The target is the MftR C-terminal domain-containing protein from Thermomonosporaceae.

Target sequence: MNDIKTRRLQARGRVPTAVHTALVDQLEQEIERKLLTPLSLLLDEGHAAGAVRLARRQLAADAQMWAAQLLGPDEELAVTLAHRLLAALYADGFEVPLSWWRTPLGRVIARRIGHPSADSVSRTVAGAMLGITRQGVQDLINRGKLARHPDGGVSVASVRERINRTWLQDSHEAAGCGH

Starting nanobody, numbered sequentially: QVQLVESGGGLVQAGGSLRLSCAASGRTFSDFAMGWFRQAPGKEREIVGAIKGLGGTTYYADSVRGRVTISRDYAQNTVYLQMNSLKPEDTAVYYCAAPSKLFVKDYYRESSYAYWGQGTQVTVSS

Folding the sequences together gives this model.
Amino acid sequence: MNDIKTRRLQARGRVPTAVHTALVDQLEQEIERKLLTPLSLLLDEGHAAGAVRLARRQLAADAQMWAAQLLGPDEELAVTLAHRLLAALYADGFEVPLSWWRTPLGRVIARRIGHPSADSVSRTVAGAMLGITRQGVQDLINRGKLARHPDGGVSVASVRERINRTWLQDSHEAAGCGH
Amino acid sequence: QVQLVESGGGLVQAGGSLRLSCAASGRTFSDFAMGWFRQAPGKEREIVGAIKGLGGTTYYADSVRGRVTISRDYAQNTVYLQMNSLKPEDTAVYYCAAPSKLFVKDYYRESSYAYWGQGTQVTVSS
């Protein structure tokens, strides 16, 4: 009982430092590649270079706060921030490789939002979002653990629900207390 | 729950102006696209214009281009449609709409929008 209660509190109220650090690193890399480096290439030396250096320092500090908010307990704040970051970093459209879904940011987006452009995804994309194979997705569909979307794909809402159930189940390991 | 509430409709003489407002609640839409649609009696609902999320790029239907402006108040989670040089053919119920998804392929289509207001009547007399 005490052991399970301690694990629940840690899962709900605290995120491991390694997960937070990895998310910060990814946010800094994405912001650098998509925003800061292009800006530096377009701006000449002098005052403009100084402005970019100031922005880089501020965004490094902000990335720490953003990671904490994305991983934190305030769902509305996390979802709002996730949408803002997606809008800024994927302004040209949301085209990501399958491996992106296993990155720290990809995992946050899958949990908090699901898919930012679609209500239905292929089994391959659903597998990437869940961290399982395409056949694993089909097995879950056959067992009624994931749902089809009316358009024939896999329901993103169902995928998101499964991600969140696993999250809660890890924090809810009370013997015989679960439903 | 997400709600969109239009206001600012009414009766106006041809050549006049109106500003419509769409107040959104239940979720922040500042990074999402927002659309304005209208439906005249006996006609299909049609796009008036749309505003993209961050960056605020706007699109306007040809029938209203140059006479309308869409703007946002991000702090109030509100979108506006300023209409000038109004004509009798602008008479319609005007609707505000928002998508459920951050990234939308076609901002001109009704099917891209999941949330709709009740509509506000605009009547332009000759």
């Amino acid at each position: 009982m005490n052991d399970i209660k301690t694990r629940r509190l840690q899962a709900r109220g605290r995120v491991p430092t390694a997960v937070h650090t990895a998310l910060v690193d990814q946010l800094e890399q994405e912001i650098e590649r998509k925003l800061l480096t292009p800006l530096s290439l377009l701006l000449d030396e002098g005052h403009a270079a100084g402005a970019v250096r100031l922005a880089r320092r501020q965004l490094a500090a902000d990335a720490q706060m953003w990671a904490a908010q994305l991983l934190g307990p305030d769902e509305e704040l996390a979802v709002t921030l996730a949408h803002r970051l997606l809008a800024a970093l994927y302004a040209d459209g949301f085209e990501v490789p399958l491996s992106w879904w296993r990155t720290p940011l990809g995992r946050v987006i899958a949990r908090r939002i699901g898919h930012p452009s679609a209500d239905s995804v292929s089994r391959t994309v659903a597998g990437a979002m869940l961290g399982i194979t395409r056949q694993g997705v089909q097995d879950l569909i056959n067992r009624g653990k994931l749902a089809r979307h009316p358009d024939g794909g896999v329901s993103v809402a169902s995928v998101r629900e499964r991600i969140n159930r696993t999250w809660l189940q890890d924090s809810h390991e009370a013997a015989g207390c679960g439903h | 729950q997400v709600q969109l509430v239009e206001s600012g409709g009414g009766l106006v003489q041809a050549g006049g102006s109106l500003r419509l407002s769409c107040a959104a609640s239940g979720r922040t839409f500042s990074d999402f696209a927002m659309g304005w649609f209208r439906q005249a009696p006996g006609k299909e609902r049609e796009i008036v214009g749309a505003i993209k999320g961050l960056g605020g790029t706007t699109y306007y239907a040809d029938s209203v281009r140059g006479r309308v402006t869409i703007s946002r108040d991000y702090a109030q989670n509100t979108v506006y449609l300023q209409m000038n040089s109004l004509k009798p053919e602008d008479t319609a119920v005007y609707y505000c709409a928002a998508p459920s998804k951050l990234f939308v392929k076609d901002y001109y289509r009704e099917s891209s929008y999941a949330y709709w207001g009740q509509g506000t009547q605009v009547t332009v007399s000759s």

All structures and effects on binding described here were predicted by a model, and none was measured.

## Variant 1: all three CDRs

The mutations were Thr28 to Ile, Asp31 to Val, Leu54 to Pro and Phe103 to Tyr. Thr28 had rested on target Thr80, Asp31 had formed a salt bridge with target Arg84, and Leu54 had grazed target Ala88. Phe103 had sat among target Leu86, Tyr90, Phe94, Pro116 and Ser117.

By the model, this variant was more likely to bind than the starting design, and it became the reference for later comparisons. Tyr103 kept the ring's contacts and added hydrogen bonds to the backbone of target Leu86 and Tyr90. Val31 packed against target His83, Arg84 and Ala87, and Pro54 against Ala87 and Ala91, while Ile28 made only light contact. The new hydroxyl and nonpolar packing may both have contributed.

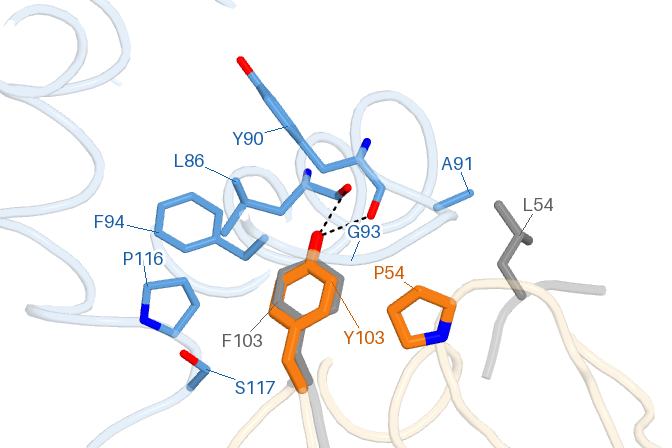
Phe103 to Tyr and Leu54 to Pro near target Leu86, Tyr90 and Ala91, with old side chains gray, new ones orange and target residues blue. Throughout, dashed lines are the polar contacts of just the one model drawn; the text follows the consensus of the predictions, so the two can differ.

## Variant 2: positions 27 and 103

Arg27, which brushed target Thr80, went to Leu, as did Tyr103, which bonded to the target backbone. The pair was expected to hurt greatly and was dropped. No reliable pose emerged, though leucine's lack of a ring and hydroxyl at 103 was a plausible cause.

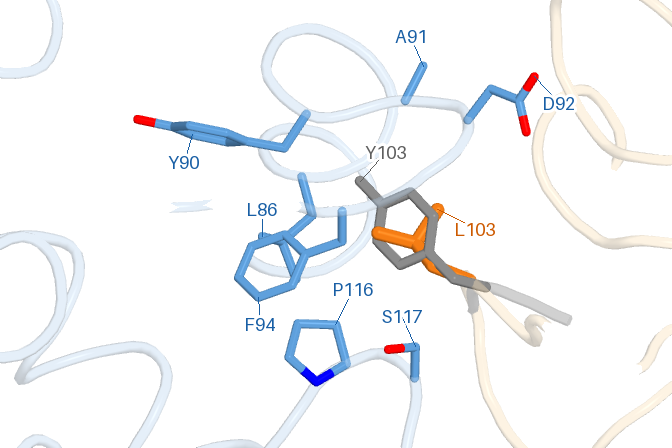
Tyr103 to Leu, with target Leu86, Tyr90 and Phe94.

## Variant 3: CDR2 and CDR3

This variant combined Pro54 to Leu, Lys101 to Met, Leu102 to Ile and Tyr103 to Gln. Besides the packing of Pro54 and Tyr103, Lys101 had supplied a salt bridge to target Asp119 and hydrogen bonds to the His115 and Ala118 backbone. Leu102 had lain against target His83, Leu86 and Ala87.

The model judged binding far less likely and could not place the nanobody with confidence. Losing the charge and the ring together probably contributed.

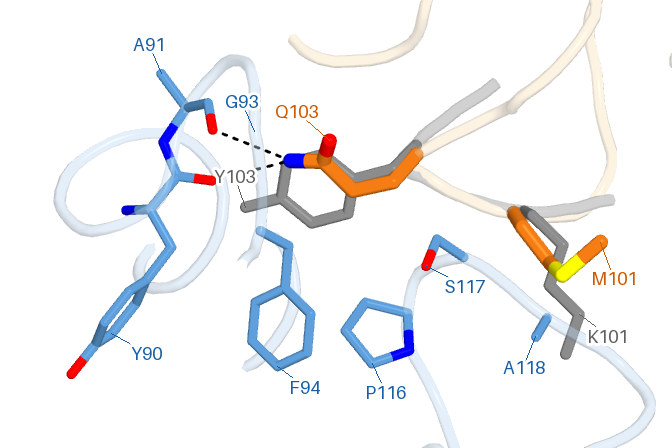
Tyr103 to Gln and Lys101 to Met, with target Tyr90, Phe94 and Ala118.

## Variant 4: positions 55 and 102

Gly55, just touching target Ala91, became Ser, and Leu102, against the target helix, became Tyr. A large loss was predicted, with no dependable pose, so the reference stayed. Tyrosine may have been too bulky for leucine's space.

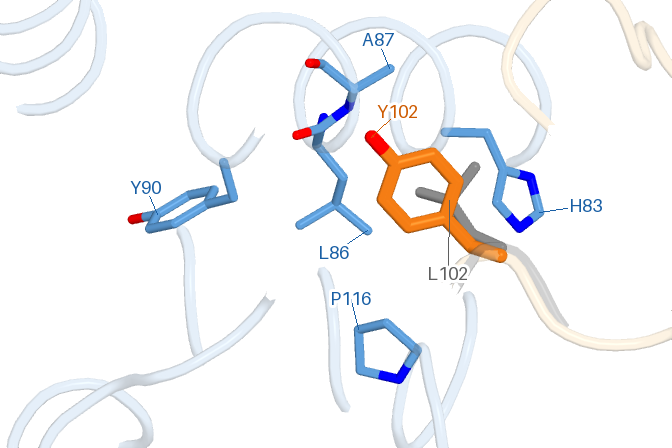
Leu102 to Tyr, with target His83, Leu86 and Ala87.

## Variant 5: four positions

The mutations were Ile28 to Thr, Phe32 to Leu, Gly53 to Ala and Tyr103 to Phe. Ile28 had skimmed the target helix, Phe32 had packed on target His83, Gly53 had no stable contact, and Tyr103 had bonded to the target backbone.

Together they were expected to hurt badly and were discarded. Thr28 packed on target Thr80 and His83, but neither Leu32 nor Ala53 held a contact, and Phe103 lacked the hydroxyl's hydrogen bonds. The losses at 32 and 103 were the likeliest reasons.

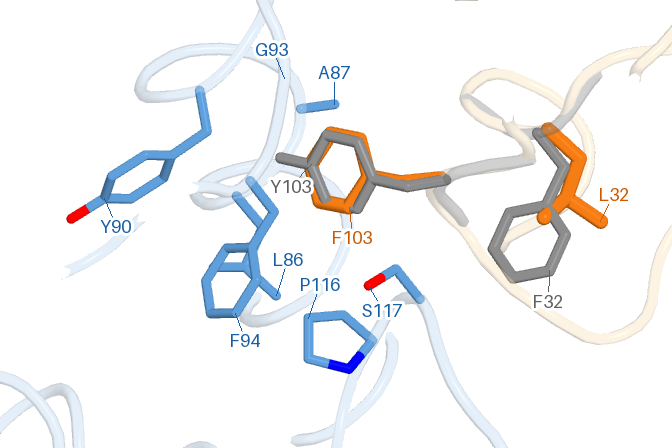
Tyr103 to Phe and Phe32 to Leu, with target Leu86, Ala87 and Tyr90.

## Variant 6: positions 33 and 52

Ala33 went to Ser and Lys52 to Arg, where neither had touched the target consistently. The mutations were expected to help, and both entered the reference. Arg52 hydrogen-bonded to the backbone of target Ala91 and Asp92, while Ser33 stayed clear. Arginine's long reach and several donors probably suited this loop's carbonyls, although it was not tested alone.

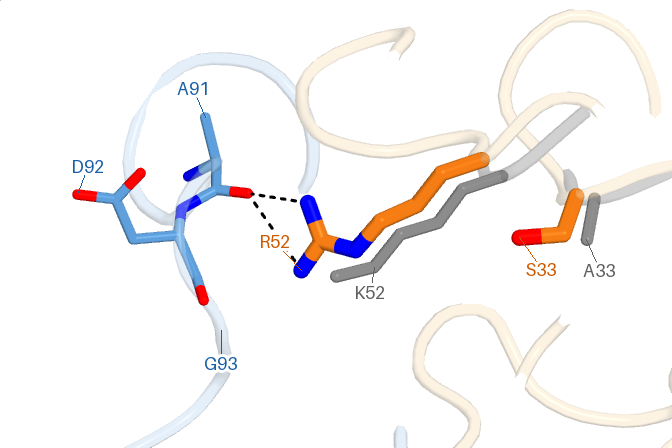
Lys52 to Arg and Ala33 to Ser, with target Ala91, Asp92 and Gly93.

## Variant 7: CDR1 and CDR3

Phe32 to Tyr and Leu102 to Ala altered residues packed on target His83, and Tyr103 to Phe removed the hydrogen-bonding hydroxyl. The variant was much less likely to bind, by the model, and was set aside. Tyr32 and Ala102 only grazed target His83, and both Ala102 and Phe103 lost their backbone bonds to target Pro116. Contacts of binder Ile28, Val31 and Lys101 also thinned, suggesting that the whole interface had loosened.

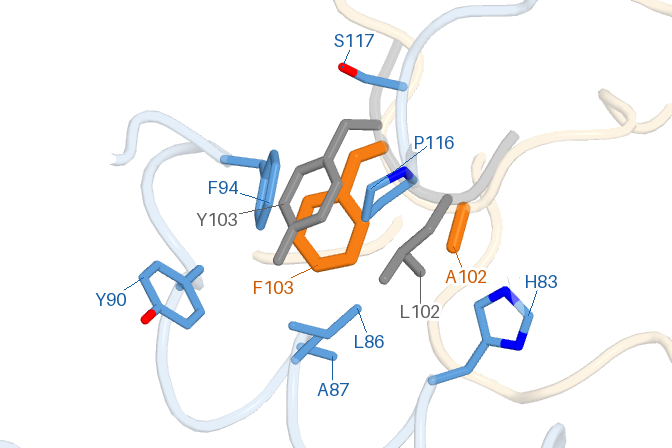
Tyr103 to Phe and Leu102 to Ala, with target His83, Leu86 and Pro116.

## Variant 8: positions 27, 28 and 102

Arg27 became Lys, Ile28 became Phe and Leu102 became Tyr. The first two had packed on target Thr80, Ile28 also on Val79, and Leu102 farther along that helix. Predicted binding fell sharply, leaving the reference in place. The pose was uncertain, as with the earlier Tyr102 variant, and crowding was again possible.

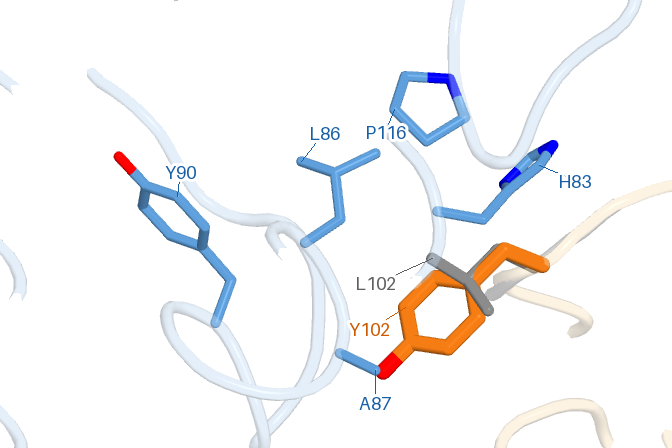
Leu102 to Tyr beside target His83, Leu86 and Pro116.

## Variant 9: CDR3

Ser100, at the edge of target Asp119, went to Lys, and the helix-packing Leu102 went to Tyr. This was expected to hurt severely and was not kept. No trustworthy pose showed whether Lys100 reached the aspartate. Tyr102, shared with variants 4 and 8, was the main suspect.

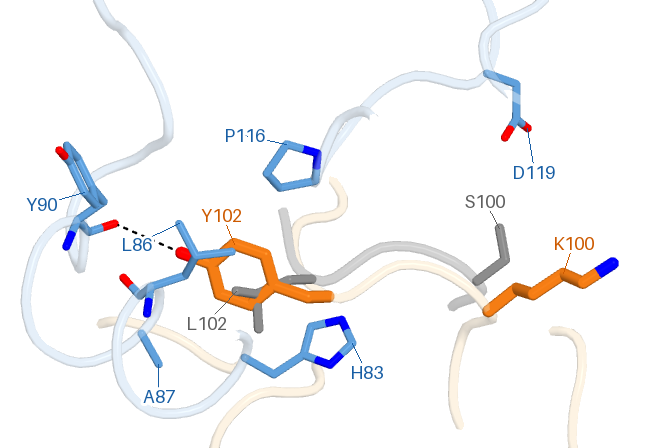
Leu102 to Tyr and Ser100 to Lys, with target His83, Leu86 and Asp119.

## Variant 10: positions 27 and 55

Arg27 to Leu replaced a residue packed on target Thr80, and Gly55 to Trp one that brushed target Ala91. By the model, binding became far less likely, so neither was retained. Leu27 had no lasting contact, Trp55 merely grazed target Asp92, and binder Ile28 and Val31 lost packing on the helix. CDR1 appeared to have slipped, though either mutation could have caused that.

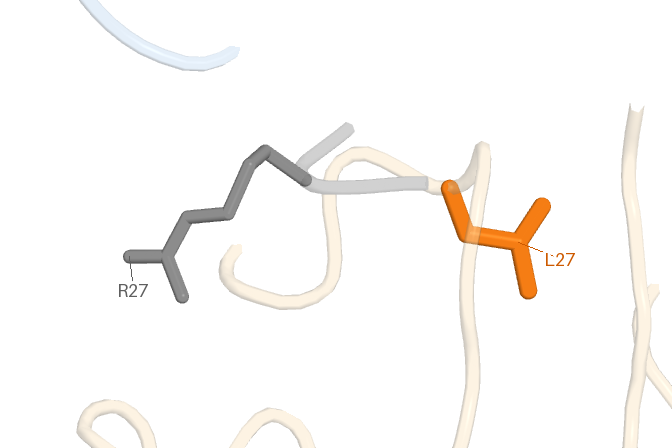
Arg27 to Leu, with the old binder overlaid on the new pose and no target residue near enough to draw.

## Variant 11: positions 28 and 103

Ile28, on target Val79 and Thr80, became Thr, and Tyr103, between the target's helix and loops, became Val. The model predicted a steep loss, and the reference stood. Thr28 scarcely reached target Thr80. Val103 kept its backbone bond to target Pro116 but lost Leu86, Tyr90 and Phe94, presumably because it was too short.

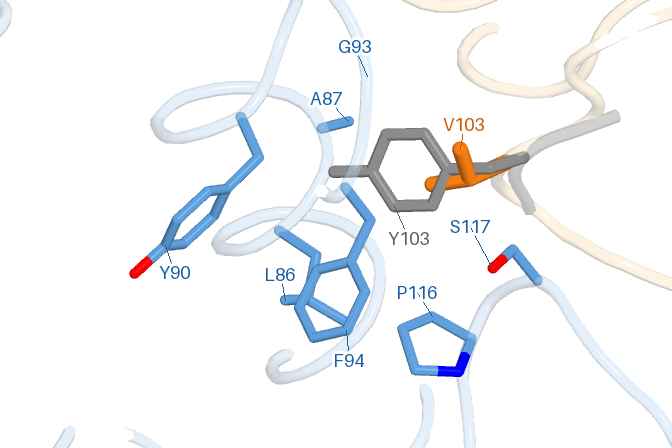
Tyr103 to Val, with target Leu86, Tyr90 and Phe94.

## Variant 12: positions 31 and 101

Val31 went to Thr and Lys101 to Ser. Val31 had packed on target His83, Arg84 and Ala87, and Lys101 had paired with target Asp119. The mutations were expected to hurt and were dropped.

Ser101 touched only target Ser117, and Thr31 lost target His83. Binder Phe29 took over the helix contacts from Ile28. The loss of lysine's salt bridge and hydrogen bonds probably mattered most.

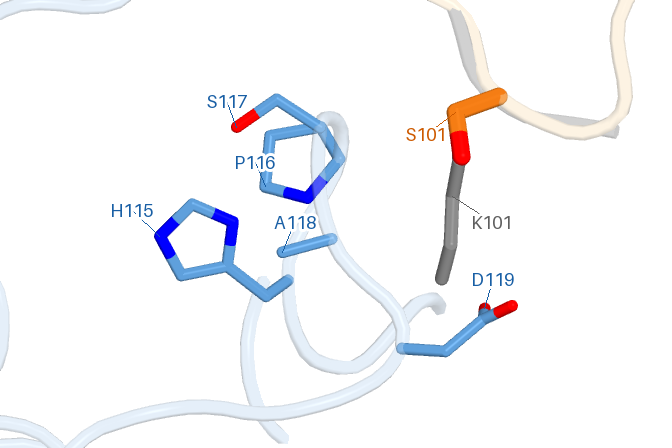
Lys101 to Ser, with target His115, Ser117, Ala118 and Asp119.

## Variant 13: CDR1

Gly26 became Pro, Ser30 became Glu and Met34 became Arg, all at positions without a stable target contact. This variant was more likely to bind, by the model, and became the reference. Glu30 formed a salt bridge with target Arg84, which had lost its acidic partner in variant 1. That was the most direct explanation, but Pro26 and Arg34, still out of contact, may have influenced the loop's shape.

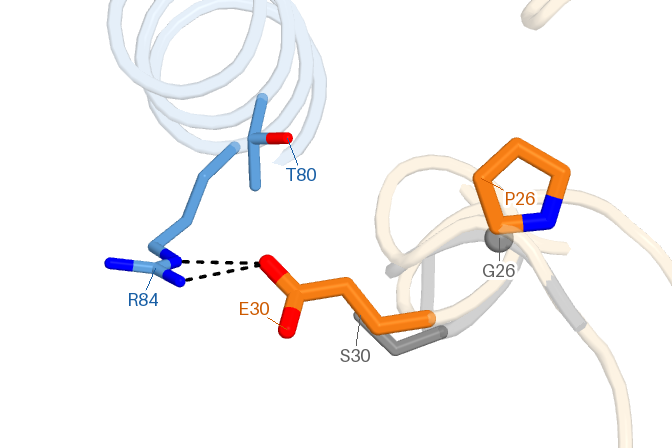
Ser30 to Glu and Gly26 to Pro, with target Thr80 and Arg84.

## Variant 14: all three CDRs

The mutations were Arg27 to Asn, Pro54 to Glu and Leu102 to Pro. Arg27 had rested on target Thr80 near the like-charged Arg84, Pro54 on target Ala87 and Ala91, and Leu102 had shared a backbone hydrogen bond with target Pro116.

The set was expected to hurt greatly, gave no convincing pose and was discarded. Proline may have distorted CDR3, and glutamate probably suited the alanine surface poorly.

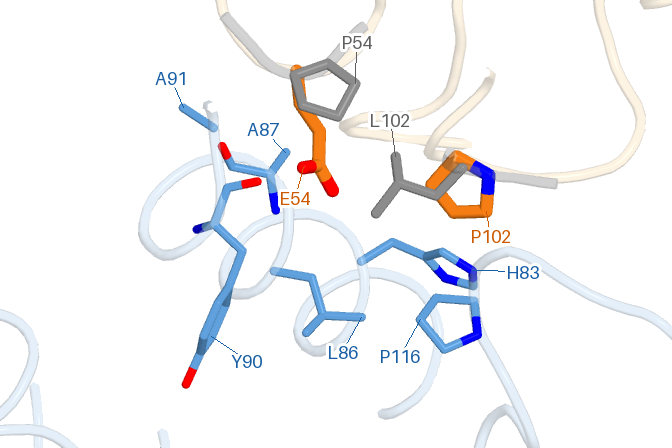
Leu102 to Pro and Pro54 to Glu, overlaid on the earlier pose, with target Ala87, Ala91 and Pro116.

## Variant 15: positions 28 and 32

Ile28, on target Val79 and Thr80, went to Ala, and Phe32, on target His83, went to Tyr. The variant was about as likely to bind as the reference, by the model, and did not replace it. Ala28 packed on target His83 instead, and Tyr32 added a hydrogen bond to that histidine, while binder Leu102 lost target Ala87. Gains and losses may have cancelled.

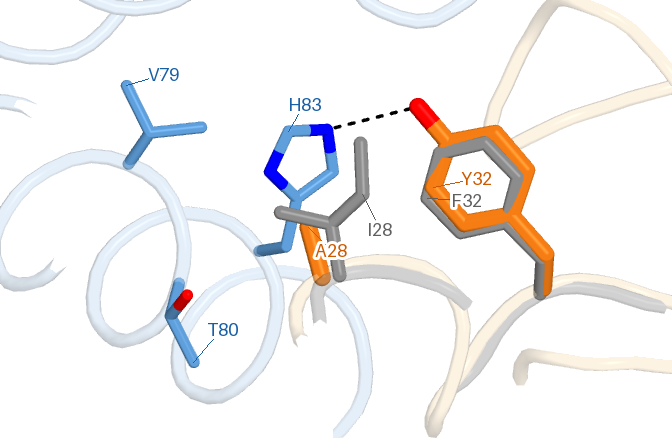
Ile28 to Ala and Phe32 to Tyr, with target Val79, Thr80 and His83.

## Variant 16: CDR2 and CDR3

Arg52 became Met, Gly55 became Tyr and Tyr103 became Ser. Arg52 and Tyr103 had both hydrogen-bonded to the target backbone, and Gly55 had skimmed target Ala87 and Ala91. The model made binding much less likely, so the reference was unchanged. No pose was reliable, but methionine could not donate arginine's hydrogen bonds, and serine probably left the ring's site unfilled.

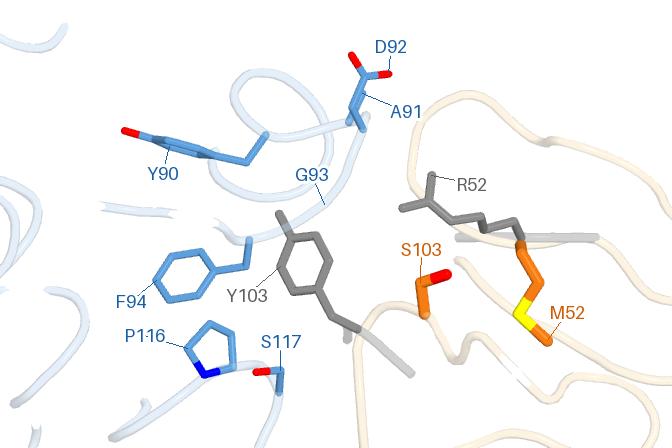
Tyr103 to Ser and Arg52 to Met, overlaid on the earlier pose, with target Tyr90, Ala91 and Asp92.

## The resulting design

Variant 13, carrying the mutations from variants 1 and 6 as well as its own, was the best overall. By the model, it was far more likely to bind than the starting design, and its interface was predicted with confidence.

Final sequence: QVQLVESGGGLVQAGGSLRLSCAASPRIFEVFSRGWFRQAPGKEREIVGAIRGPGGTTYYADSVRGRVTISRDYAQNTVYLQMNSLKPEDTAVYYCAAPSKLYVKDYYRESSYAYWGQGTQVTVSS

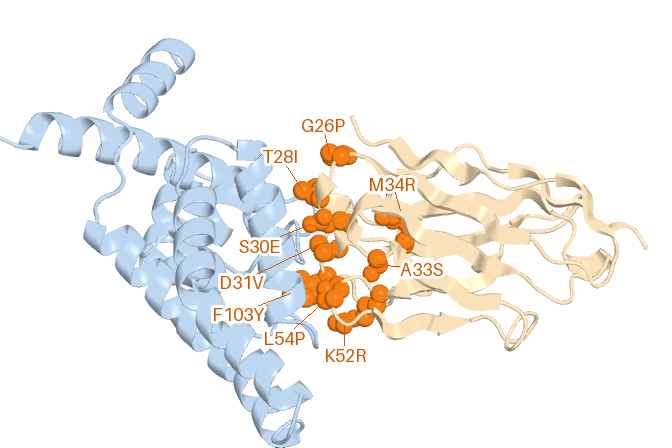
The final complex, with the target pale blue, the binder pale orange and side chains that differ from the start as orange spheres.

## What the predictions favored

The predicted interface centered on binder positions 101 to 103. It favored a long, positive lysine at 101 for target Asp119, leucine at 102 against target His83, Leu86 and Ala87, and tyrosine at 103, whose ring packed near target Phe94 and whose hydroxyl reached the backbone.

Around this core, the better designs had Arg52 at the target's Ala91 and Asp92 backbone, an acidic residue at 30 facing target Arg84, compact nonpolar residues at 31 and 54, and an aromatic ring at 32 on target His83. Position 28 appeared more tolerant.

The predictions argued against resizing Leu102, removing the charge at 101 or giving up tyrosine's ring or hydroxyl at 103. Variants that replaced Arg27 or enlarged Gly55 also fared poorly. Because every variant combined several mutations, these preferences remained inferences.